# Reading an Antibody Interface on a Roadblock/LC7 Protein

The target is a Roadblock/LC7 family protein from Nitrososphaeria; the sequence shown may be one domain of it. The binder is an antibody Fv, with a heavy chain (HC) and a light chain (LC). Structures and outcomes alike are computed, not measured: each effect comes from comparing how a structure prediction model scores the interfaces.

Target sequence: MNDNFYQQRLDEIFQENDIRFAGFIDSKGSLIRGKFREDIVPFETNDEQQKIFRELAYRVATRKNFDYSMGPVKYSASRREKLVMMSFPLKKNILLITTEPNVNIDRLAYKILQILEK

Starting design, HC and LC variable domains: VH: QVQLQESGPGLVKPSETLSLTCTVSGGSIGIGMLSWIRQPPGKGLEWIGYILFGEIIHYNPSLRSRVTISVDTSKNQFSLKLSSVTAADTAVYYCARIVFFDEETGGLNDIWGQGTMVTVSS VL: DIQMTQSPSSLSASVGDRVTITCQASQDVTDRLNWYQQKPGKAPKLLIYDADDLYTGVPSRFSGSGSGTDFTFTISSLQPEDIATYYCQQAYKPPRTFGLGTKVDIK

The two are predicted to dock like this:
């Protein structure tokens, strides 16, 4: 993967109006490339964001142990009162998206999966 | 640094139970995959079984009827019992711990003990 | 169980040579294929995980490639300290099975 791959996907993802944050995270929990939409004030601090990324990397890595029986994870979502968090495991990294709370999760997830397959 | 050390009798009589303990130092055992692997003299590696996240157990089907793996989190130890041993169970026995995400290294951590020779002989 | 067919069973090469070992799984294991090095009297050490990821602290002359059923392990320039037996292991489906090993010697 190169920077052009990540930037093209992020540009397409941010065409969805409800996106708050989108970013690619490596298997170590480090941000490769990502941002908040310009007008967003994050709920989390920088330290909290790093913990979220590391915990996400942990969950993705550990869940691979069940791929043999259930197949690979396509996406995961948490609907919180103030936002939706969605994660998309890739071959070697992870796409994390946060959105406004009232999105249709499955419809958005399928759009995102099509963007990632390009 | 995380270290693993096997302990237990090096000689076991046929038909008895082989019992080994792996002591983990420098890290917790409850967050990953705890495995036993053996290697008969001059031969390849054979996976015996593992316990995942302290609860989910998988055994090699060829050994399933004779093997038990258990964890004692208070002692930071996990154990192997193999019943009804024969000469075919003579091998070096290794314990191993895999952490799928280690916060210090930021990735996979795969640590083995040094191995202990167990001979099954009368 | 997933059988792992490893080739060759042994090889001899000179220092500086490129060494290639192959491993074939009896069914699709995705990229969940590991490579271990074992020196006489020592525990195996992980070199490559998930087909092509270099384990921490492992020299860059070691590499891996492949997915599905066909995998390759390469030492780009063989060094004297690389005398060992090398094993592939699938990590996709229990039981985690090993190849029979490849013994690498120096001429």
């Amino acid at each position: 993967m190169n920077d052009n791959f990540y930037q093209q996907r992020l540009d397409e993802i941010f065409q969805e109006n409800d996106i708050r944050f989108a970013g690619f995270i490596d298997s170590k929990g480090s941000l490769i490339r990502g941002k908040f939409r310009e007008d967003i004030v994050p709920f989390e601090t920088n330290d909290e964001q790093q913990k979220i990324f590391r915990e996400l990397a942990y969950r993705v890595a550990t869940r691979k142990n069940f791929d043999y029986s259930m197949g690979p994870v396509k996406y995961s979502a948490s609907r919180r009162e103030k936002l939706v968090m969605m994660s998309f495991p890739l071959k070697k990294n992870i796409l994390l998206i946060t959105t406004e709370p009232n999105v249709n999760i499955d419809r958005l997830a399928y759009k995102i999966l099509q963007i990632l397959e390009k | 640094q995380v270290q693993l050390q096997e302990s237990g009798p090096g000689l076991v009589k046929p038909s008895e139970t082989l019992s080994l303990t792996c002591t983990v130092s420098g890290g917790s055992i409850g967050i990953g995959m705890l495995s036993w692997i053996r290697q008969p003299p001059g031969k390849g590696l054979e996976w015996i079984g593992y316990i995942l996240f302290g609860e989910i157990i998988h055994y090699n089907p060829s050994l399933r009827s004779r093997v038990t793996i258990s964890v004692d989190t208070s002692k930071n130890q996990f154990s192997l019992k193999l019943s009804s041993v024969t000469a075919a169970d003579t091998a070096v026995y290794y314990c191993a711990r895999i952490v799928f995400f280690d916060e210090e290294t930021g990735g996979l951590n795969d640590i083995w003990g040094q191995g202990t020779m167990v001979t099954v002989s009368s | 169980d997933i059988q792992m067919t490893q080739s060759p069973s042994s090889l001899s090469a000179s220092v500086g040579d490129r060494v290639t070992i192959t491993c074939q799984a009896s069914q699709d294991v995705t990229d969940r294929l590991n490579w271990y090095q074992q020196k006489p009297g020592k525990a195996p050490k992980l070199l490559i995980y998930d087909a092509d990821d270099l384990y921490t602290g492992v020299p860059s002359r070691f590499s891996g490639s492949g997915s599905g059923t066909d995998f390759t392990f390469t030492i780009s320039s063989l060094q004297p300290e690389d005398i060992a037996t090398y094993y592939c292991q699938q990590a996709y489906k229990p039981p985690r099975t090993f190849g029979l090993g490849t013994k690498v010697d120096i001429k």

Numbering runs sequentially along each chain. The site is mostly helical, from target Arg54 to Tyr68, with loop residues Ser27, Lys28, Lys91 and Lys92 alongside. It mixes a nonpolar and aromatic surface with many positive charges. In the starting model, HC residues Leu52, Phe53, Ile56, Phe100 and Phe101 cover the helices, while LC Asp31, Asp52 and Asp53 pair with target Lys92. This design is the first current lead.

## LC Tyr92 to Lys with LC Pro94 to Asn

LC Tyr92 lies against target Asp67 and Tyr68, and LC Pro94 also rests on Tyr68. Would these two substitutions likely compromise the hold of the binder on the target?

Result: Yes, a large loss is predicted, and the current lead stays. Neither new side chain is placed confidently, so the contacts can't explain the drop. Losing an aromatic ring beside target Tyr68 may contribute.

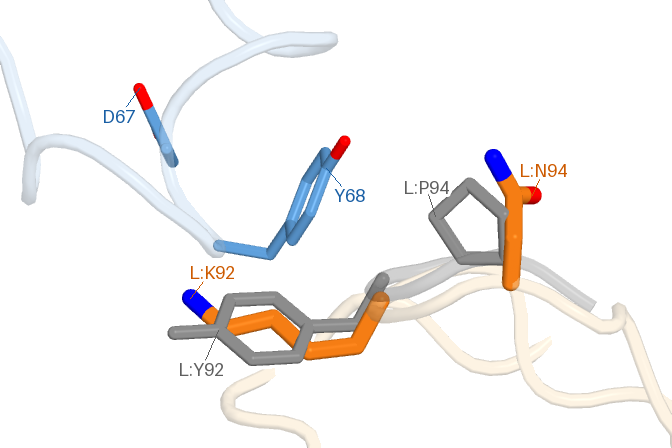
LC Tyr92 to Lys and LC Pro94 to Asn near target Asp67 and Tyr68, with the variant laid onto the earlier design's pose (old side chains gray, new ones orange, target residues blue). Here and below, any dashes link polar atoms that lie close in one sampled model; only those that persist from model to model count as bonds in the text.

## HC Phe53 to Leu with LC Asp50 to Tyr and LC Asp52 to Pro

HC Phe53 packs against target Thr62. LC Asp50 makes a backbone hydrogen bond to target Lys92, and LC Asp52 forms a salt bridge with that same lysine. Does this mutant show enhanced affinity over the current lead?

Result: No, it is predicted to be much diminished, and the lead is unchanged. The new side chains have no reliable placement. Removing two acids near a lysine is a plausible cause, but the three substitutions can't be separated.

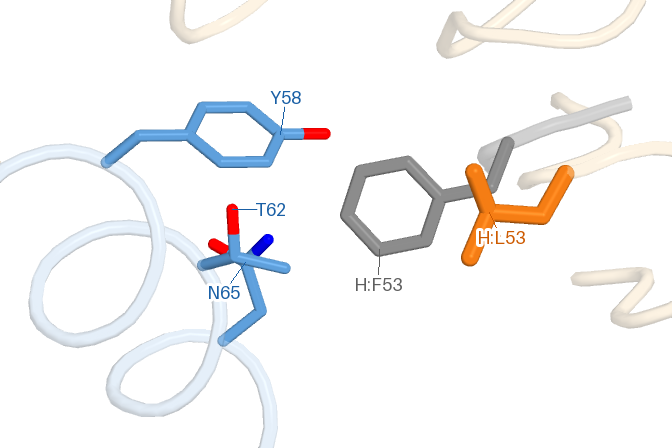
HC Phe53 to Leu, with target Tyr58, Thr62 and Asn65.

## HC Glu103 to Met

HC Glu103 has no steady contact with the target. True or false: replacing it with Met would cost the binder some of its binding?

Result: False; binding is predicted to improve, and this mutant becomes the current lead. HC Met103 now packs on target Arg54 and Tyr58, and its backbone hydrogen-bonds to Arg54. The likely gain is nonpolar surface where the glutamate offered none.

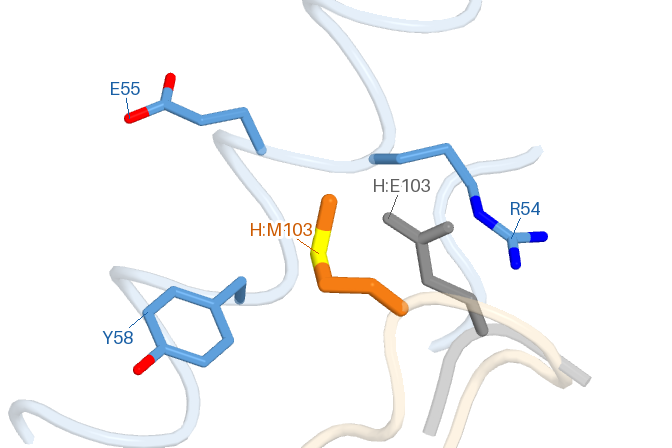
HC Glu103 to Met, with target Arg54, Glu55 and Tyr58.

## LC Asp53 to Lys

LC Asp53 packs on target Lys92 and forms a salt bridge with it. Would a lysine here likely compromise the hold on the target?

Result: Yes, the prediction is plainly worse, and the substitution is dropped. LC Lys53 sits near target Lys64, a like charge. LC Asp50 picks up a salt bridge with Lys64 but loses its backbone bond to Lys92, and LC Asp31 loses its salt bridge there. Charge repulsion is the probable reason.

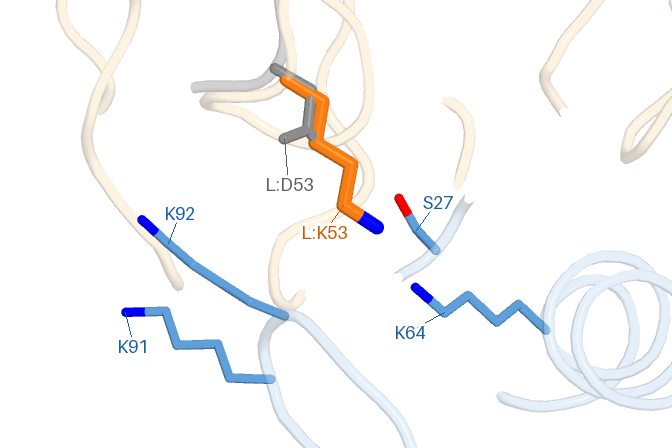
LC Asp53 to Lys, with target Ser27, Lys64, Lys91 and Lys92.

## HC Gly106 to Leu with LC Tyr55 to His

HC Gly106 makes a backbone hydrogen bond to target Lys28, while LC Tyr55 has no steady target contact. Does the double mutant show enhanced affinity over the current lead?

Result: Yes, enhanced by prediction, and both substitutions are carried forward. HC Leu106 packs on target Lys28 and Arg54; LC His55 still touches nothing steadily. HC Met103 gives up its backbone bond to Arg54, and LC Asp53 its packing on Lys92. The leucine's added nonpolar surface probably helps, though the pair was tested together.

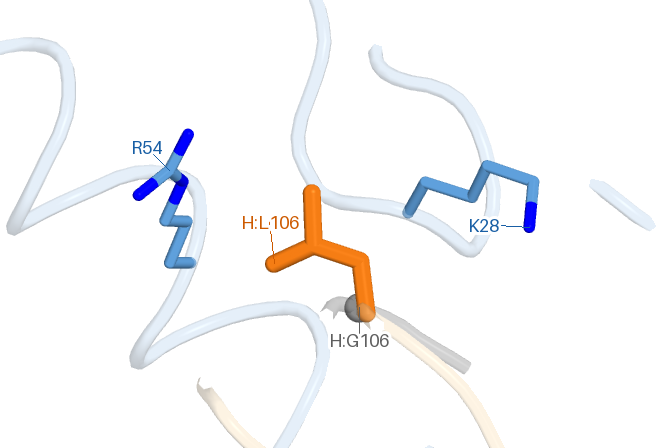
HC Gly106 to Leu, with target Lys28 and Arg54.

## HC Met103 to Asp with HC Leu106 to Gly

HC Met103 packs on target Arg54 and Tyr58, and HC Leu106 on Lys28 and Arg54. True or false: this double mutant would cost the binder some of its binding?

Result: True, with a large predicted loss, so the lead stands. HC Asp103 gains a salt bridge with target Arg54, but HC Gly106 makes only slight contact with Ser27 and Lys28, and HC Phe100 no longer packs on Ala61. The new charge pair apparently doesn't repay the lost packing.

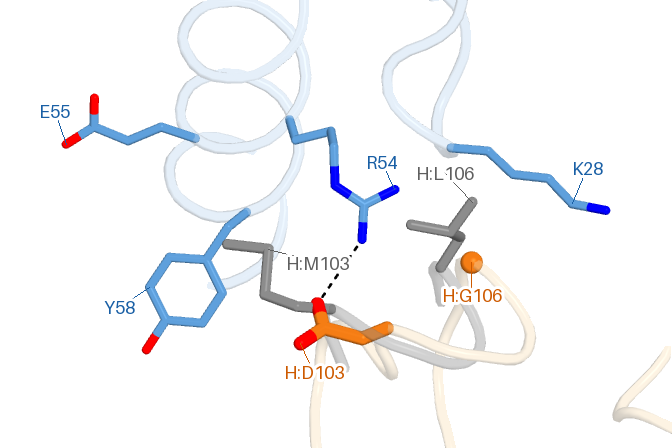
HC Met103 to Asp and HC Leu106 to Gly, with target Lys28, Arg54, Glu55 and Tyr58.

## HC Met103 to Glu

This substitution acts alone on HC Met103, which still packs on target Arg54 and Tyr58. Would it likely compromise the hold on the target?

Result: Yes, the hold is predicted to weaken, and the methionine remains. HC Glu103 forms a salt bridge with target Lys51, and HC Phe101 gains packing on Arg54, but HC Phe100 loses Ala61. Again, a salt bridge seems a poor exchange for nonpolar contact.

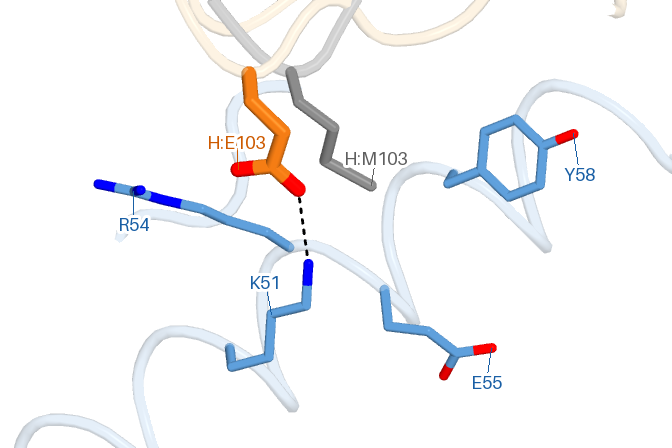
HC Met103 to Glu, with target Lys51, Arg54, Glu55 and Tyr58.

## HC Leu106 to Asp

HC Leu106 packs on target Lys28 and Arg54, two positively charged residues. Does an aspartate here show enhanced affinity over the current lead?

Result: No, it is predicted to be greatly diminished, and the lead keeps its leucine. HC Asp106 does form a salt bridge with target Arg54, and HC Phe101 gains contact with Arg54. Yet HC Leu52 loses Phe66 and HC Phe100 loses Ala61, so reduced nonpolar packing is the likelier explanation.

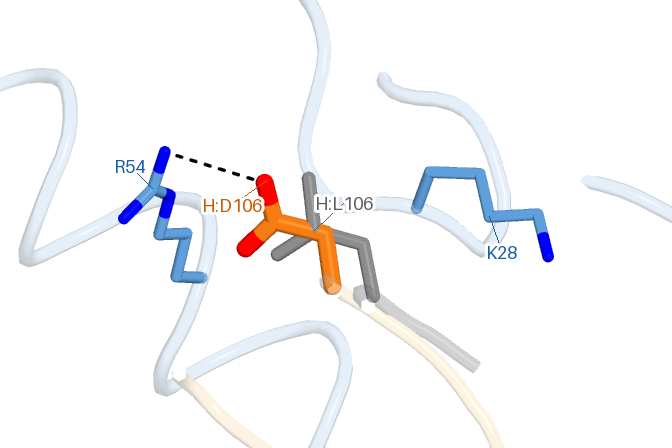
HC Leu106 to Asp, with target Lys28 and Arg54.

## HC Phe101 to Glu

HC Phe101 packs on target Lys28, Ala57 and Tyr58. True or false: changing it to Glu would cost the binder some of its binding?

Result: True, and the predicted loss is large; the mutant is rejected. The glutamate has no trustworthy position, so its contacts explain nothing directly. The missing aromatic bulk is a reasonable suspect.

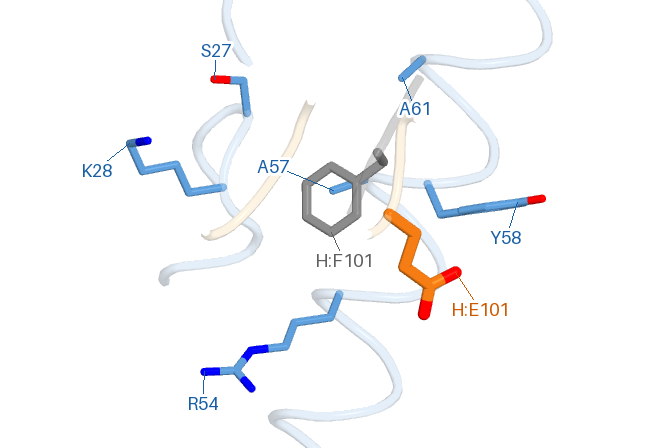
HC Phe101 to Glu, with target Ser27, Lys28, Arg54, Ala57, Tyr58 and Ala61, the variant laid onto the earlier design's pose.

## HC Phe100 to Met with HC Asn109 to Lys and LC Arg32 to Tyr

HC Phe100 packs on target Ala61, Thr62 and Asn65. HC Asn109 has no steady contact. LC Arg32 packs on target Lys64, and its side chain hydrogen-bonds to that residue's backbone. Would this triple mutant likely compromise the hold on the target?

Result: Unlikely; the hold is predicted to tighten, and this is the new current lead. HC Met100 keeps Ala61 and Thr62 but not Asn65, and HC Lys109 stays without steady contact. LC Tyr32 packs on target Lys64 and Asp67 and hydrogen-bonds to Asp67, while LC Asp31 adds packing on Lys91. Taking a positive charge away from Lys64 may help, but no single substitution can claim the gain.

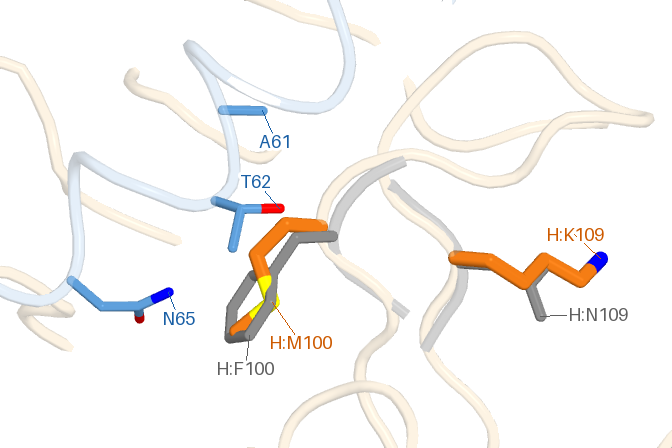
HC Phe100 to Met and HC Asn109 to Lys, with target Ala61, Thr62 and Asn65.

## LC Tyr32 to Phe with LC Tyr92 to Phe

LC Tyr32 packs on target Lys64 and Asp67 and hydrogen-bonds to Asp67. LC Tyr92 packs on Asp67 and Tyr68. Does removing both hydroxyls give enhanced affinity over the current lead?

Result: No, affinity is predicted to fall sharply, and both tyrosines stay. LC Phe32 keeps only Lys64, while LC Phe92 retains both its neighbors. The lost hydrogen bond to Asp67 is the visible difference, though the two changes weren't tested apart.

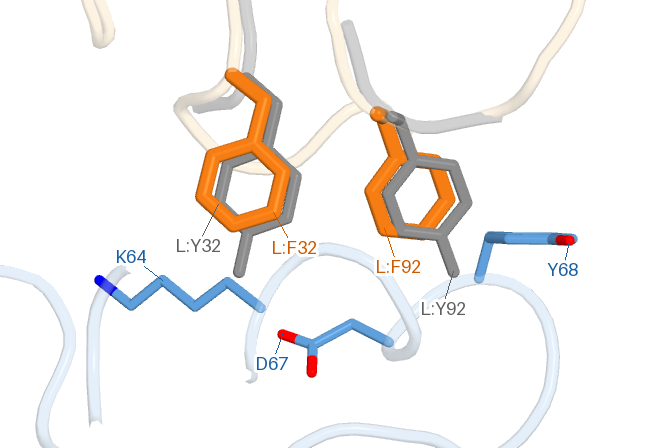
LC Tyr32 to Phe and LC Tyr92 to Phe, with target Lys64, Asp67 and Tyr68.

## LC Asp31 to Arg with LC Tyr32 to Gln and LC Asp52 to Phe

LC Asp31 packs on target Lys91 and pairs with Lys92, as does LC Asp52 by salt bridge. LC Tyr32 contacts Lys64 and Asp67. True or false: this triple mutant would cost the binder some of its binding?

Result: True, a large loss is predicted, and the lead holds. LC Arg31 hydrogen-bonds to the backbone of target Lys91 but lies near Lys64, a like charge. LC Gln32 makes only marginal contact, and LC Phe52 packs on Lys92. LC Asp50 trades its backbone bond to Lys92 for a salt bridge with Lys64, and LC Asp53 loses its salt bridge. Swapping acids for a positive and a neutral residue probably hurts beside these lysines.

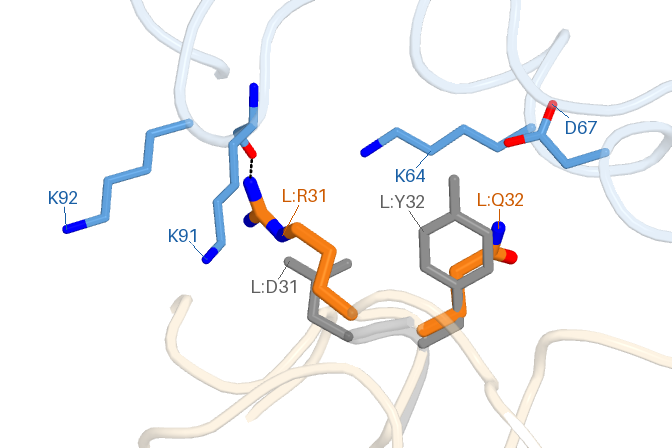
LC Asp31 to Arg and LC Tyr32 to Gln, with target Lys64, Asp67, Lys91 and Lys92.

## LC Asp50 to Gln

LC Asp50 makes a backbone hydrogen bond to target Lys92. Would a glutamine of similar polarity but no charge likely compromise the hold on the target?

Result: Yes, severely, according to the prediction, so the aspartate stays. LC Gln50 keeps the backbone bond and even packs on Lys92, but LC Ser67 loses its hydrogen bond to Lys91. The missing negative charge among lysines is the likely cause.

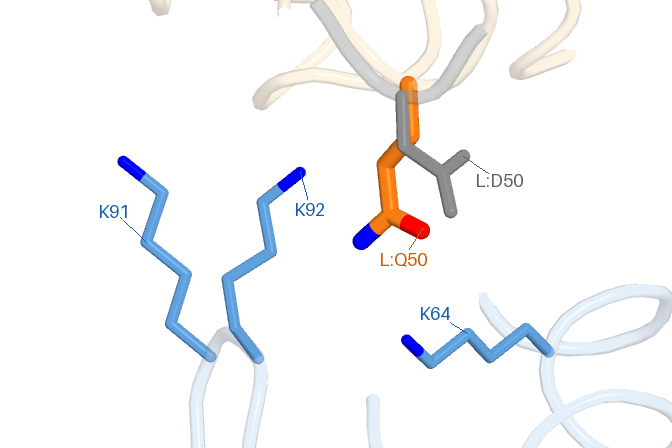
LC Asp50 to Gln, with target Lys64, Lys91 and Lys92.

## HC Phe53 to Trp with HC Phe101 to Pro and LC Asp50 to Tyr

HC Phe53 packs on target Thr62 and Phe66, HC Phe101 on Lys28, Ala57 and Tyr58, and LC Asp50 keeps its backbone bond to Lys92. Does this triple mutant show enhanced affinity over the current lead?

Result: No, it is predicted to be far weaker, and the lead is retained. None of the new side chains is modelled confidently. Losing the ring at HC 101 and the charge at LC 50 would fit the drop, but the shares are unknown.

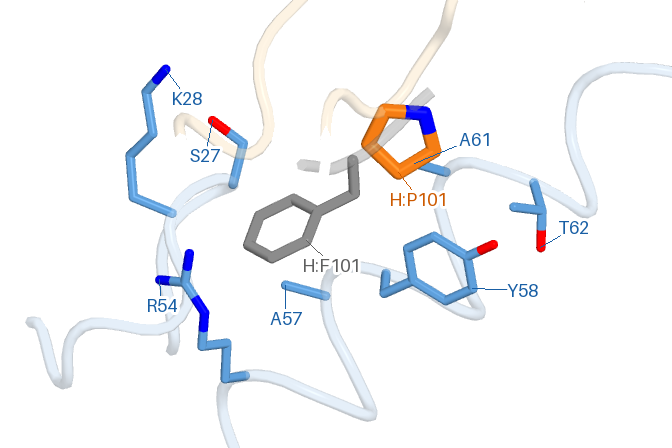
HC Phe101 to Pro, with target Ser27, Lys28, Arg54, Ala57, Tyr58, Ala61 and Thr62.

## The overall best design

The best design is the mutant that introduced HC Met100, HC Lys109 and LC Tyr32, built on HC Met103, HC Leu106 and LC His55. It is predicted to be far better than the start.

Final design, HC and LC variable domains: VH: QVQLQESGPGLVKPSETLSLTCTVSGGSIGIGMLSWIRQPPGKGLEWIGYILFGEIIHYNPSLRSRVTISVDTSKNQFSLKLSSVTAADTAVYYCARIVMFDMETLGLKDIWGQGTMVTVSS VL: DIQMTQSPSSLSASVGDRVTITCQASQDVTDYLNWYQQKPGKAPKLLIYDADDLHTGVPSRFSGSGSGTDFTFTISSLQPEDIATYYCQQAYKPPRTFGLGTKVDIK

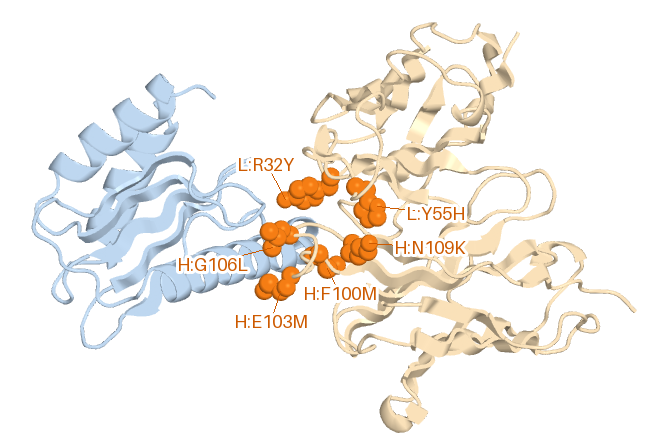
The whole final complex, with the target pale blue, the binder pale orange, and the side chains that differ from the start as orange spheres.

## What this target wants from a binder

The predictions favor a nonpolar heavy chain against the helices. HC 101 calls for phenylalanine: glutamate alone is costly, and proline fails in company. HC 103 favors methionine over acids, and HC 106 favors leucine, with aspartate clearly poor. HC 100 accepts a large nonpolar side chain, either phenylalanine or methionine. HC Leu52, Phe53 and Ile56 cover target Phe66 and its neighbors; of these only Phe53 was varied, and always alongside other changes.

The light chain needs negative charge near target Lys64, Lys91 and Lys92. Single substitutions support aspartate at LC 50 and LC 53; the case for LC 31 and LC 52 rests on combined mutants. Tyrosine looks best at LC 32, where it reaches target Asp67, and LC Tyr92 and Pro94 appear worth keeping beside Tyr68, though these too were only tested in groups.

What to avoid is positive charge on the light chain beside those lysines, and acids in place of nonpolar heavy-chain residues. A new salt bridge with target Arg54 or Lys51 never made up for lost packing in these models.